# Design review: an antibody Fv against a NIPSNAP domain-containing protein

A phenylalanine on a helix gives this site its character: a broad, greasy ring with charged residues close by. The target is a NIPSNAP domain-containing protein from Actinomycetes, and the sequence shown may be only one domain of it. The binder is an antibody Fv, numbered sequentially along each chain.

Target sequence: MHVRVTRYRLLPGTTEKAMALVKEHWIPMIRDAEGFRGFELMVSETDELIGILRFQTGDQGLAALEQSREWVFHHFGDLLAQPSEVLMGTIELEAWPTKGPTGS

Starting design, VH and VL: VH: EVQLVESGGGLVQPDGSLRLSCAVSGYGYNLNIYWNWIRQAPGKGLEWVASVKYDGTANYNPSVKGRITISRDDSKNTFYLQMNSLRAEDTAVYYCARTLRVDEVYGTDVWGQGTLVTVSS VL: DIQLTQSPSSLSASVGDRVTITCRASQSVSSNYVNYLNWYQQKPGKAPKLLIYAASILRSGVPSRFSGSGSGTDFTLTISSLQPEDFATYYCQQLSDDSSTFGQGTKVEIK

Folding the sequences together gives this model.
Amino acid sequence: MHVRVTRYRLLPGTTEKAMALVKEHWIPMIRDAEGFRGFELMVSETDELIGILRFQTGDQGLAALEQSREWVFHHFGDLLAQPSEVLMGTIELEAWPTKGPTGS
Amino acid sequence: EVQLVESGGGLVQPDGSLRLSCAVSGYGYNLNIYWNWIRQAPGKGLEWVASVKYDGTANYNPSVKGRITISRDDSKNTFYLQMNSLRAEDTAVYYCARTLRVDEVYGTDVWGQGTLVTVSS
Amino acid sequence: DIQLTQSPSSLSASVGDRVTITCRASQSVSSNYVNYLNWYQQKPGKAPKLLIYAASILRSGVPSRFSGSGSGTDFTLTISSLQPEDFATYYCQQLSDDSSTFGQGTKVEIK
């Protein structure tokens, strides 16, 4: 499991627009890609937008992202207050409830 | 649409000074943008001169170090190139340009039309 | 400092030809995630235009006959079927937070 975490610090007043763009346009572009395992978008307690993207492998994640990079560059670039921060890695340890995950 | 317009070019004497301006229109400043000056001597290729980051940190091509200062004025949507101790080799068209960073990718996607600086020799 | 060397320095080709331009960096311009190399087209008397960024990502509005590839130190711009409007000089660029370097340029002339 390969995970990409992206922290976006948005211009004031643009969070709803950014979330709508992600929900209505970006997620549909990425969700059918080979190896897609999930995406979560959180708003931190300091009003940062944090995306958590999961793929089976890192190569599949990079291939899927290349298909959407121009869209993200074109639409998201003007919403950022600062350069986004990106962290990527492989899950090496996880723990779930013993009766199966209750992801919801 | 974002647009960049250079001004302040012209003829200067060797060892003289000149200040170039780049006016930004089409939207306000944001901090994920790096502002650049890139120059092109007659018949030559492109050369990066300087950039200023979102936090105000400036970076310079070693070839111009100590003679050139990049700065910005967010209240006027304008950034500047102060050039001192000008030499004949500084004769070029000077472009201002925007580098936009989204995630880990960079693109110098918007350019002005350029302003000519001629250092008489 | 990273130096970029383009090959060839100039070429002449016919409309419809496949054109390939290379850019070699003196050290790697790649991470595990991205290639920090862009391609530009410049026509006489005009500002450069971004064609491709991150080695392979085509800018919106750029014709699909343009493509880019490569990683590490060796990169290629390809024009699959040269058109009359493709007469221009092409530049590669490496860039980071702290600096930028351009290749010396490749002039493409249409026969």

Structures and outcomes alike were computed, not measured, so every statement about binding is a prediction.

The phenylalanine is target F73. In the starting model, VH L100, V102 and D109 packed on it, as did VL Y53 and R59. Around it, VH R98 paired with target D78, VH D103 and E104 with target R4, and VL R59 with target E70. VH L31 and N32 covered the loop from L80 to P83. This design was the first incumbent.

## 1. VH L31F, L100N and G107L

The L31F, L100N, G107L variant's predicted affinity probably sank far below the incumbent's, which stayed in place. L31 had packed on target A81 and Q82 and shared a backbone-to-backbone hydrogen bond with A81; L100 had packed on F73 and G77, while G107 only grazed F73. The variant gave no reliable pose, so its contacts cannot explain the result. One plausible factor is that polar N100 suited greasy F73 less well than leucine, though the three changes were not separated.

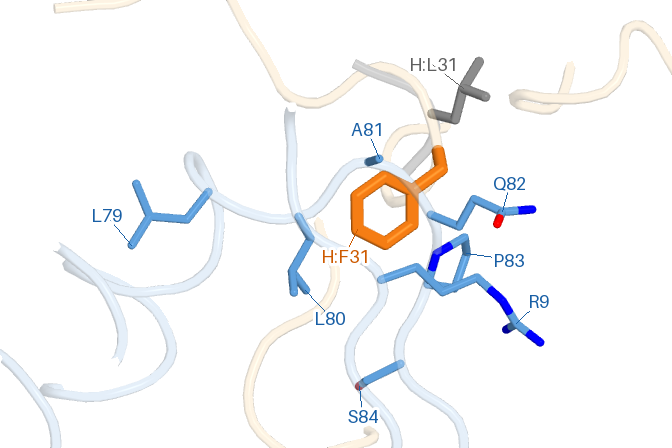
VH L31F, laid onto the earlier design's pose, near target A81, Q82 and P83, with the old side chain gray, the new one orange and the target's residues blue. Dashes in these pictures mark polar contacts in a single prediction; the text follows the consensus of the predictions, so the two can differ.

## 2. VH L100I and Y106H

Predicted binding strength for the L100I, Y106H variant seemed much lower than for the incumbent, which was kept. L100 had packed on target F73 and G77, and Y106 had made only slight contact with F73. Again the model could not place the variant dependably. I100 is as greasy as leucine but branches closer to the backbone, so shape may have mattered; Y106H could equally have been responsible.

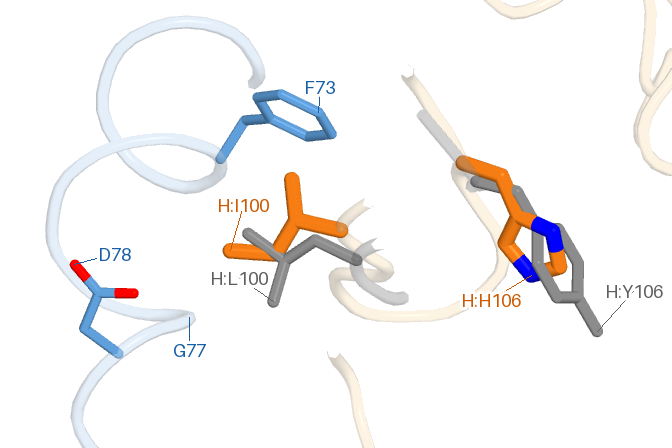
VH L100I and Y106H near target F73, G77 and D78.

## 3. VH N30G and VL S60M

Relative to the incumbent, N30G with S60M was predicted to favor complex formation with the target, and both changes were carried forward. S60 had bonded to target E70 through both its backbone and its side chain. M60 kept the backbone hydrogen bond and the packing on E70, and added packing on H74. Its longer, greasy side chain probably helped it reach H74. At VH 30, glycine kept faint contact with L11, L80 and A81 but lost it with G77 and D78. The gain cannot be assigned to either change alone.

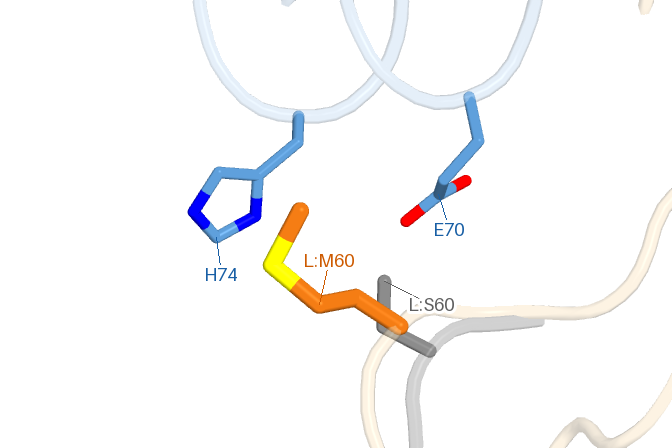
VL S60M near target E70 and H74.

## 4. VH V105P, VL I57T and M60S

Predicted affinity for the target following V105P, I57T and M60S, with the incumbent as reference, decreased sharply, and none was kept. V105 had packed on target R69, I57 on E66, R69 and E70, and M60 on E70 and H74. No trustworthy pose emerged, so the contacts leave the cause open. Proline restricts the backbone, which may have disturbed the CDR-H3 loop.

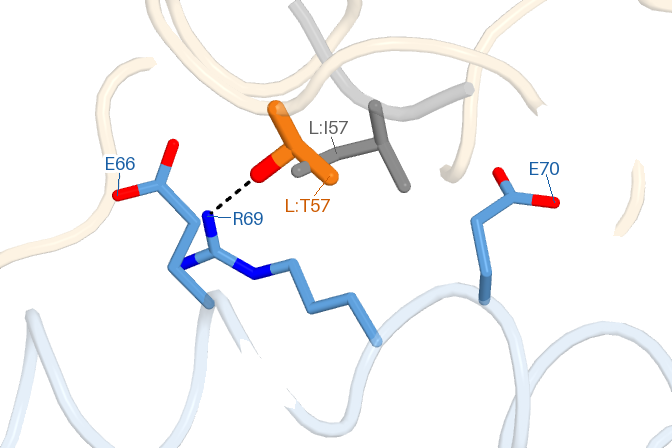
VL I57T near target E66, R69 and E70.

## 5. VH R101L and VL I57T

The model suggested that R101L with I57T left affinity for the target higher than before, and both changes were carried forward. L101 still packed on target P83, as R101 had. T57 kept its packing on R69 and E70 and gained hydrogen bonds to E66 and R69, giving up isoleucine's packing on E66. A small polar side chain plausibly suited this charged patch better. The pair was not separated, but I57T was evidently tolerated here, so it need not have caused the preceding failure.

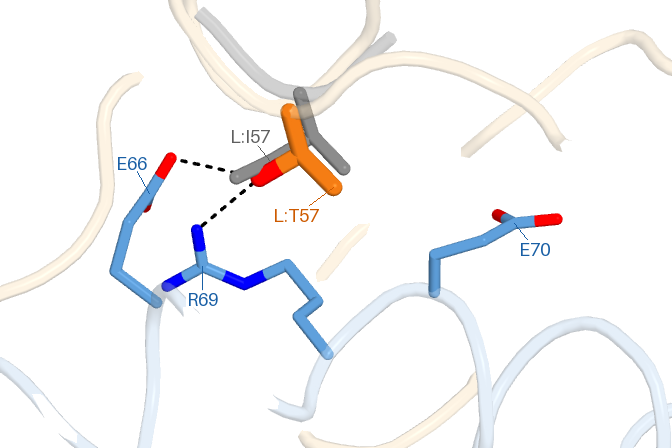
VL I57T near target E66, R69 and E70, in the R101L background.

## 6. VH L31H and G107V

The L31H, G107V variant's predicted affinity probably sank below the incumbent's, which remained. H31 preserved both the backbone-to-backbone hydrogen bond with target A81 and the packing on Q82. V107 packed on F73, where glycine had barely reached, and D103 regained a salt bridge with R4. Against that, V102 lost its packing on V72. That lost greasy contact may have contributed, but the contacts as a whole do not account for the drop.

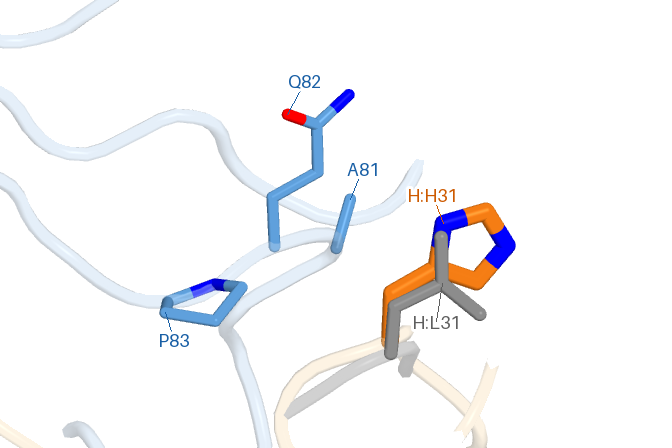
VH L31H near target A81, Q82 and P83.

## 7. VH N32Y and VL S56Y

Predicted binding strength for the N32Y, S56Y variant seemed lower than for the incumbent, which held. The N32 side chain had bonded to the backbone of target G77 and packed on L80 and P83; Y32 made no lasting contact. Neighboring L31 also lost its hydrogen bond with A81 and its packing on Q82. On VL, Y56 lost the hydrogen bond S56 had made to E66. Tyrosine was probably too bulky for the space N32 had filled, although S56Y may have added to the loss.

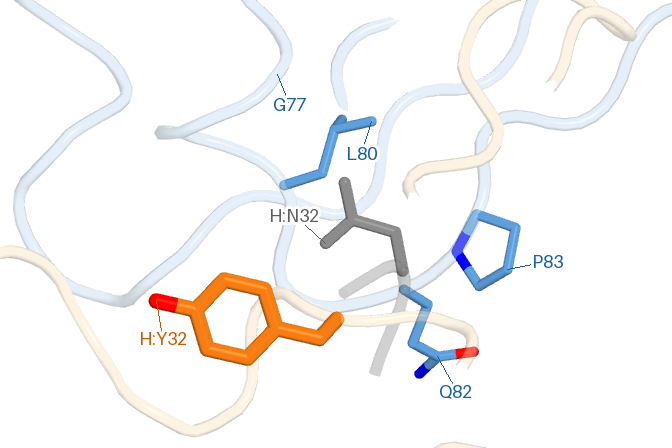
VH N32Y near target G77, L80, Q82 and P83.

## 8. VH V105W and VL L58I

Relative to the incumbent, V105W with L58I was predicted to disfavor complex formation with the target, so neither was adopted. W105 packed on target R69, as V105 had, and also on V72. D103 gained a salt bridge with R4, and Y53 a hydrogen bond to the backbone of R69. I58 touched E70 as lightly as L58 had. These contacts do not explain the decline; tryptophan's bulk may have carried a cost they do not show.

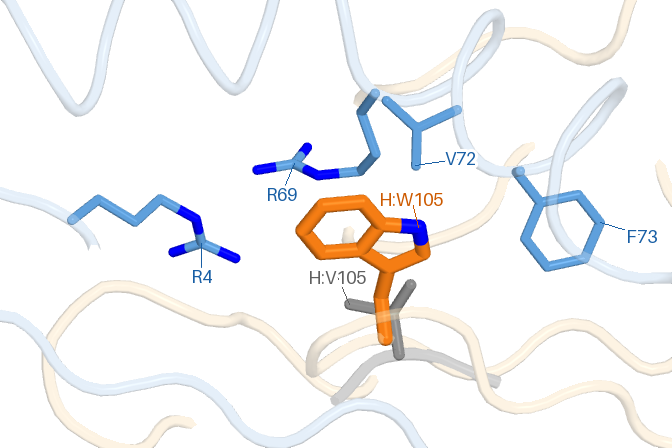
VH V105W near target R4, R69, V72 and F73.

## 9. VH R98Y and D109S, VL S56T

Predicted affinity for the target following R98Y, D109S and S56T, measured against the incumbent, decreased strongly, and the incumbent stood. R98 had formed a salt bridge with target D78; Y98 made no stable contact. S109 likewise lost D109's packing on F73, while T56 kept the hydrogen bond to E66. Losing the positive charge opposite D78 is a likely contributor, but D109S was not tested apart from it.

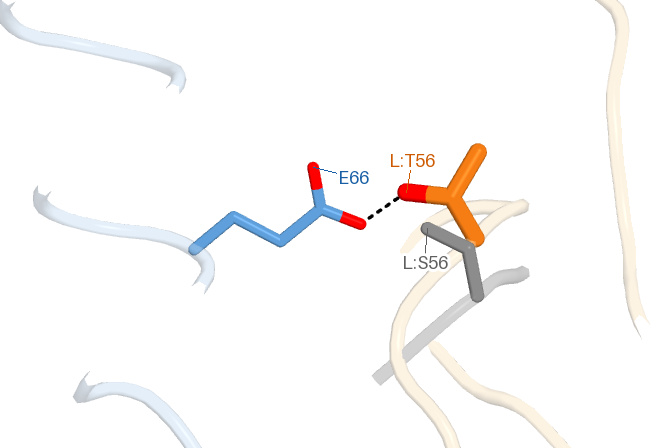
VL S56T near target E66.

## 10. VH Y29G, VL N32Y and V34I

The model suggested that Y29G, N32Y and V34I together left affinity for the target higher than before, and all three were carried forward. None of the original residues had a steady contact with the target. Afterwards G29 only brushed L11, and Y32 and I34 still touched nothing. The contacts therefore do not explain the gain; an effect within the antibody itself is possible, but no single change can be credited.

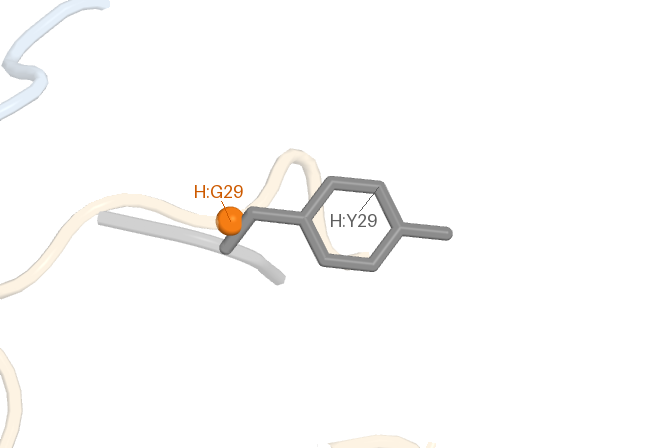
VH Y29G, with no target residue close enough to be drawn.

## 11. VH G30Y and VL A54I

The G30Y, A54I variant's predicted affinity probably fell far below the incumbent's, which was retained. Y30 packed on target L11, where G30 had made only light contact, and I54 still packed on R69 as A54 had. Nearby, however, T57 lost its hydrogen bond to R69. The larger I54 may have crowded that spot, though G30Y could also have done the harm.

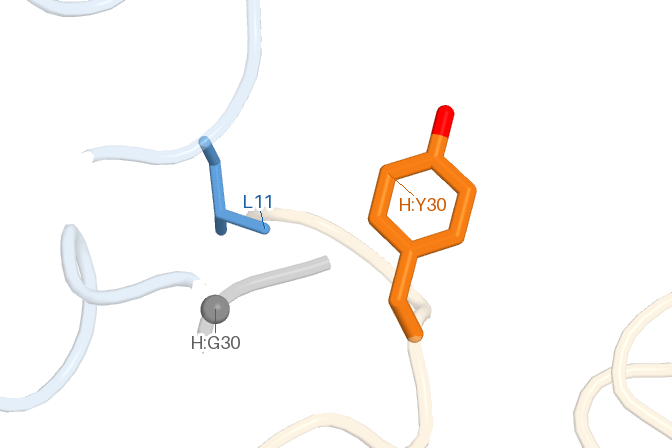
VH G30Y near target L11, with the old binder laid onto the new pose.

## 12. VH R98Y and L101Y, VL S56I

Predicted binding strength for the R98Y, L101Y, S56I variant seemed far lower than for the incumbent, which was unchanged. Y98 again lost the salt bridge with target D78. Y101 kept the packing on P83. I56 packed on E66 but gave up S56's hydrogen bond, T57 lost its bond to R69, and M60 no longer packed on E70. The missing charge at VH 98 again offers a reasonable partial explanation.

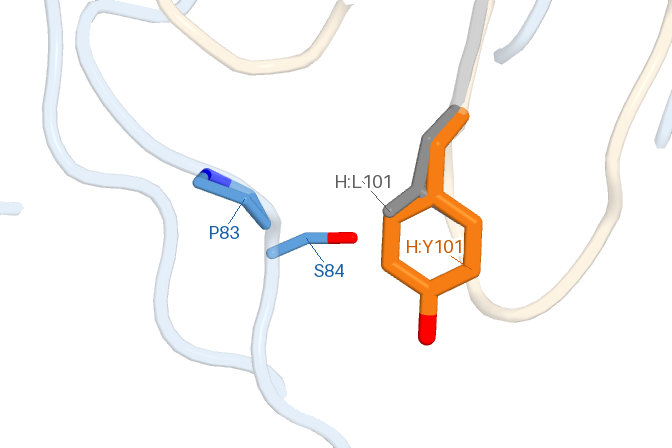
VH L101Y near target P83 and S84.

## 13. VH V102F and V105I, VL S56K

Relative to the incumbent, V102F, V105I and S56K together were predicted to disfavor complex formation with the target strongly, and none was kept. F102 held V102's packing on target V72, F73 and L80 and added Y8, F76 and G77. I105 still packed on R69. Elsewhere, D103 lost its packing on V86, R59 its packing on E70 and F73, and K56 the hydrogen bond to E66. The larger F102 may have displaced these neighbors, outweighing its own added contact.

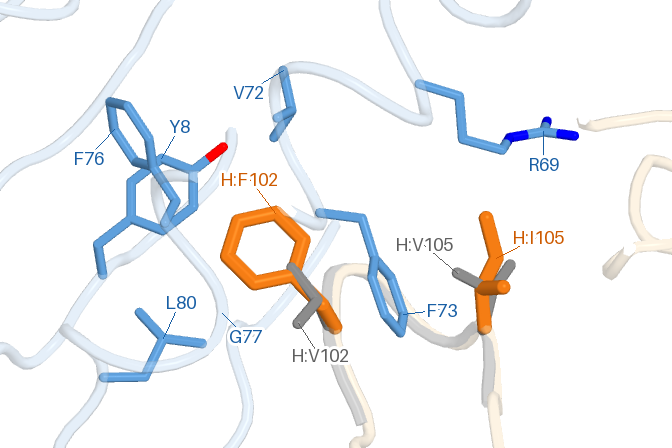
VH V102F and V105I near target Y8, R69, V72, F73, F76, G77 and L80.

## 14. VH D103N and VL T57K

Predicted affinity for the target following D103N and T57K, with the incumbent as reference, decreased greatly, and the incumbent remained. D103 had formed a salt bridge with target R4, hydrogen bonds to Y8 and S84, and packing on Y8 and V86. N103 kept the hydrogen bonds but lost the salt bridge and the packing. E104 picked up a salt bridge with R4, and K57 formed one with E66 while losing T57's hydrogen bond to R69. Neutral asparagine could not replace aspartate's charge, a likely but unisolated cause.

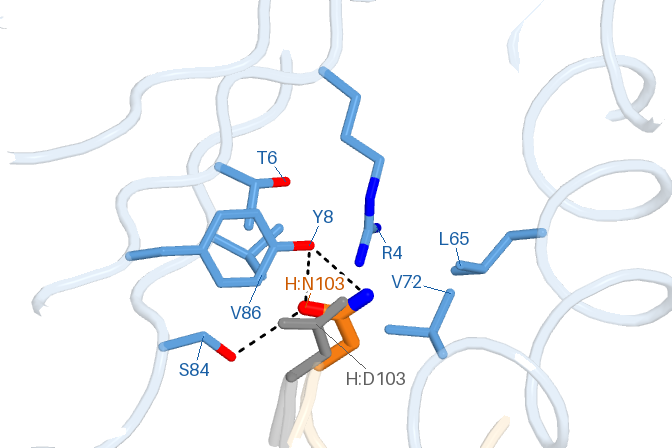
VH D103N near target R4, Y8, S84 and V86.

## 15. VH E104L, VL Y53D and L58F

The model suggested that E104L, Y53D and L58F left affinity for the target far lower than before, and none was adopted. E104 had packed on target V86. Y53 had packed on R69, E70 and F73 and bonded to E70, while L58 had barely met E70. With no dependable pose, the contacts cannot settle the cause. Y53D removed an aromatic ring near F73 and placed a negative charge near E70, which may have hurt.

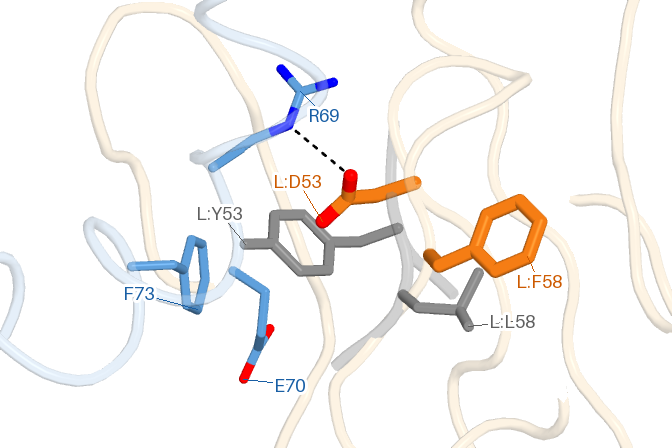
VL Y53D and L58F near target R69, E70 and F73.

## The design that stood

The overall best was the variant with Y29G, N32Y and V34I, built on the earlier gains. It carried VH Y29G, N30G and R101L, and VL N32Y, V34I, I57T and S60M. Its affinity was predicted to be far higher than the starting design's.

Final design, VH and VL: VH: EVQLVESGGGLVQPDGSLRLSCAVSGYGGGLNIYWNWIRQAPGKGLEWVASVKYDGTANYNPSVKGRITISRDDSKNTFYLQMNSLRAEDTAVYYCARTLLVDEVYGTDVWGQGTLVTVSS VL: DIQLTQSPSSLSASVGDRVTITCRASQSVSSYYINYLNWYQQKPGKAPKLLIYAASTLRMGVPSRFSGSGSGTDFTLTISSLQPEDFATYYCQQLSDDSSTFGQGTKVEIK

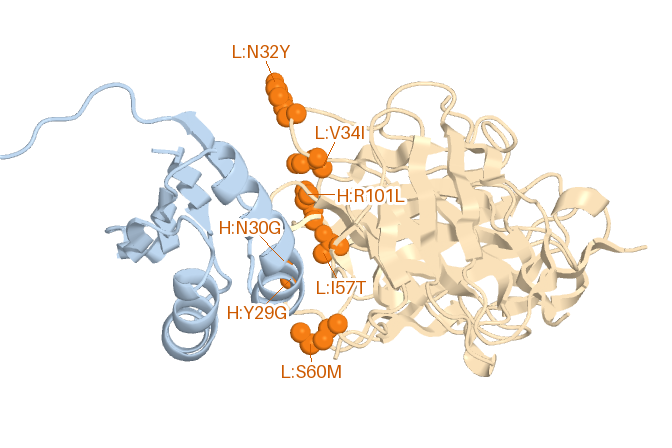
The whole final complex, with the target pale blue, the binder pale orange and the side chains that differ from the start shown as orange spheres.

## What this target wants from a binder

The predictions favored a greasy center ringed by matched charges. Facing F73, they favored leucine at VH 100, valine at VH 102 and tyrosine at VL 53. Every replacement tried there lost, but always alongside other changes. Extra packing was no guarantee: phenylalanine at VH 102 and tryptophan at VH 105 both gained contacts in losing variants. Valine at VH 105 remained the safest choice.

For charge, they favored arginine at VH 98 toward D78 and aspartate at VH 103 toward R4. Arginine at VL 59, toward E70, was never varied. Glutamate at VH 104 was lost only in a combined failure, so its own value is unsettled.

Along the G77 to P83 stretch, they favored leucine at VH 31, compact polar asparagine at VH 32 and leucine at VH 101. Over E66, R69, E70 and H74, they favored serine at VL 56, threonine at VL 57 and methionine at VL 60, with small alanine at VL 54. Threonine at VL 56 kept serine's hydrogen bond, so its presence in a losing variant is weak evidence against it.

The predictions advise against removing the charges at VH 98 or 103, putting bulk at VH 32, or judging a change by its added contacts alone. Glycine at VH 29 and 30 belonged to favored combinations, but its separate contribution remains unknown.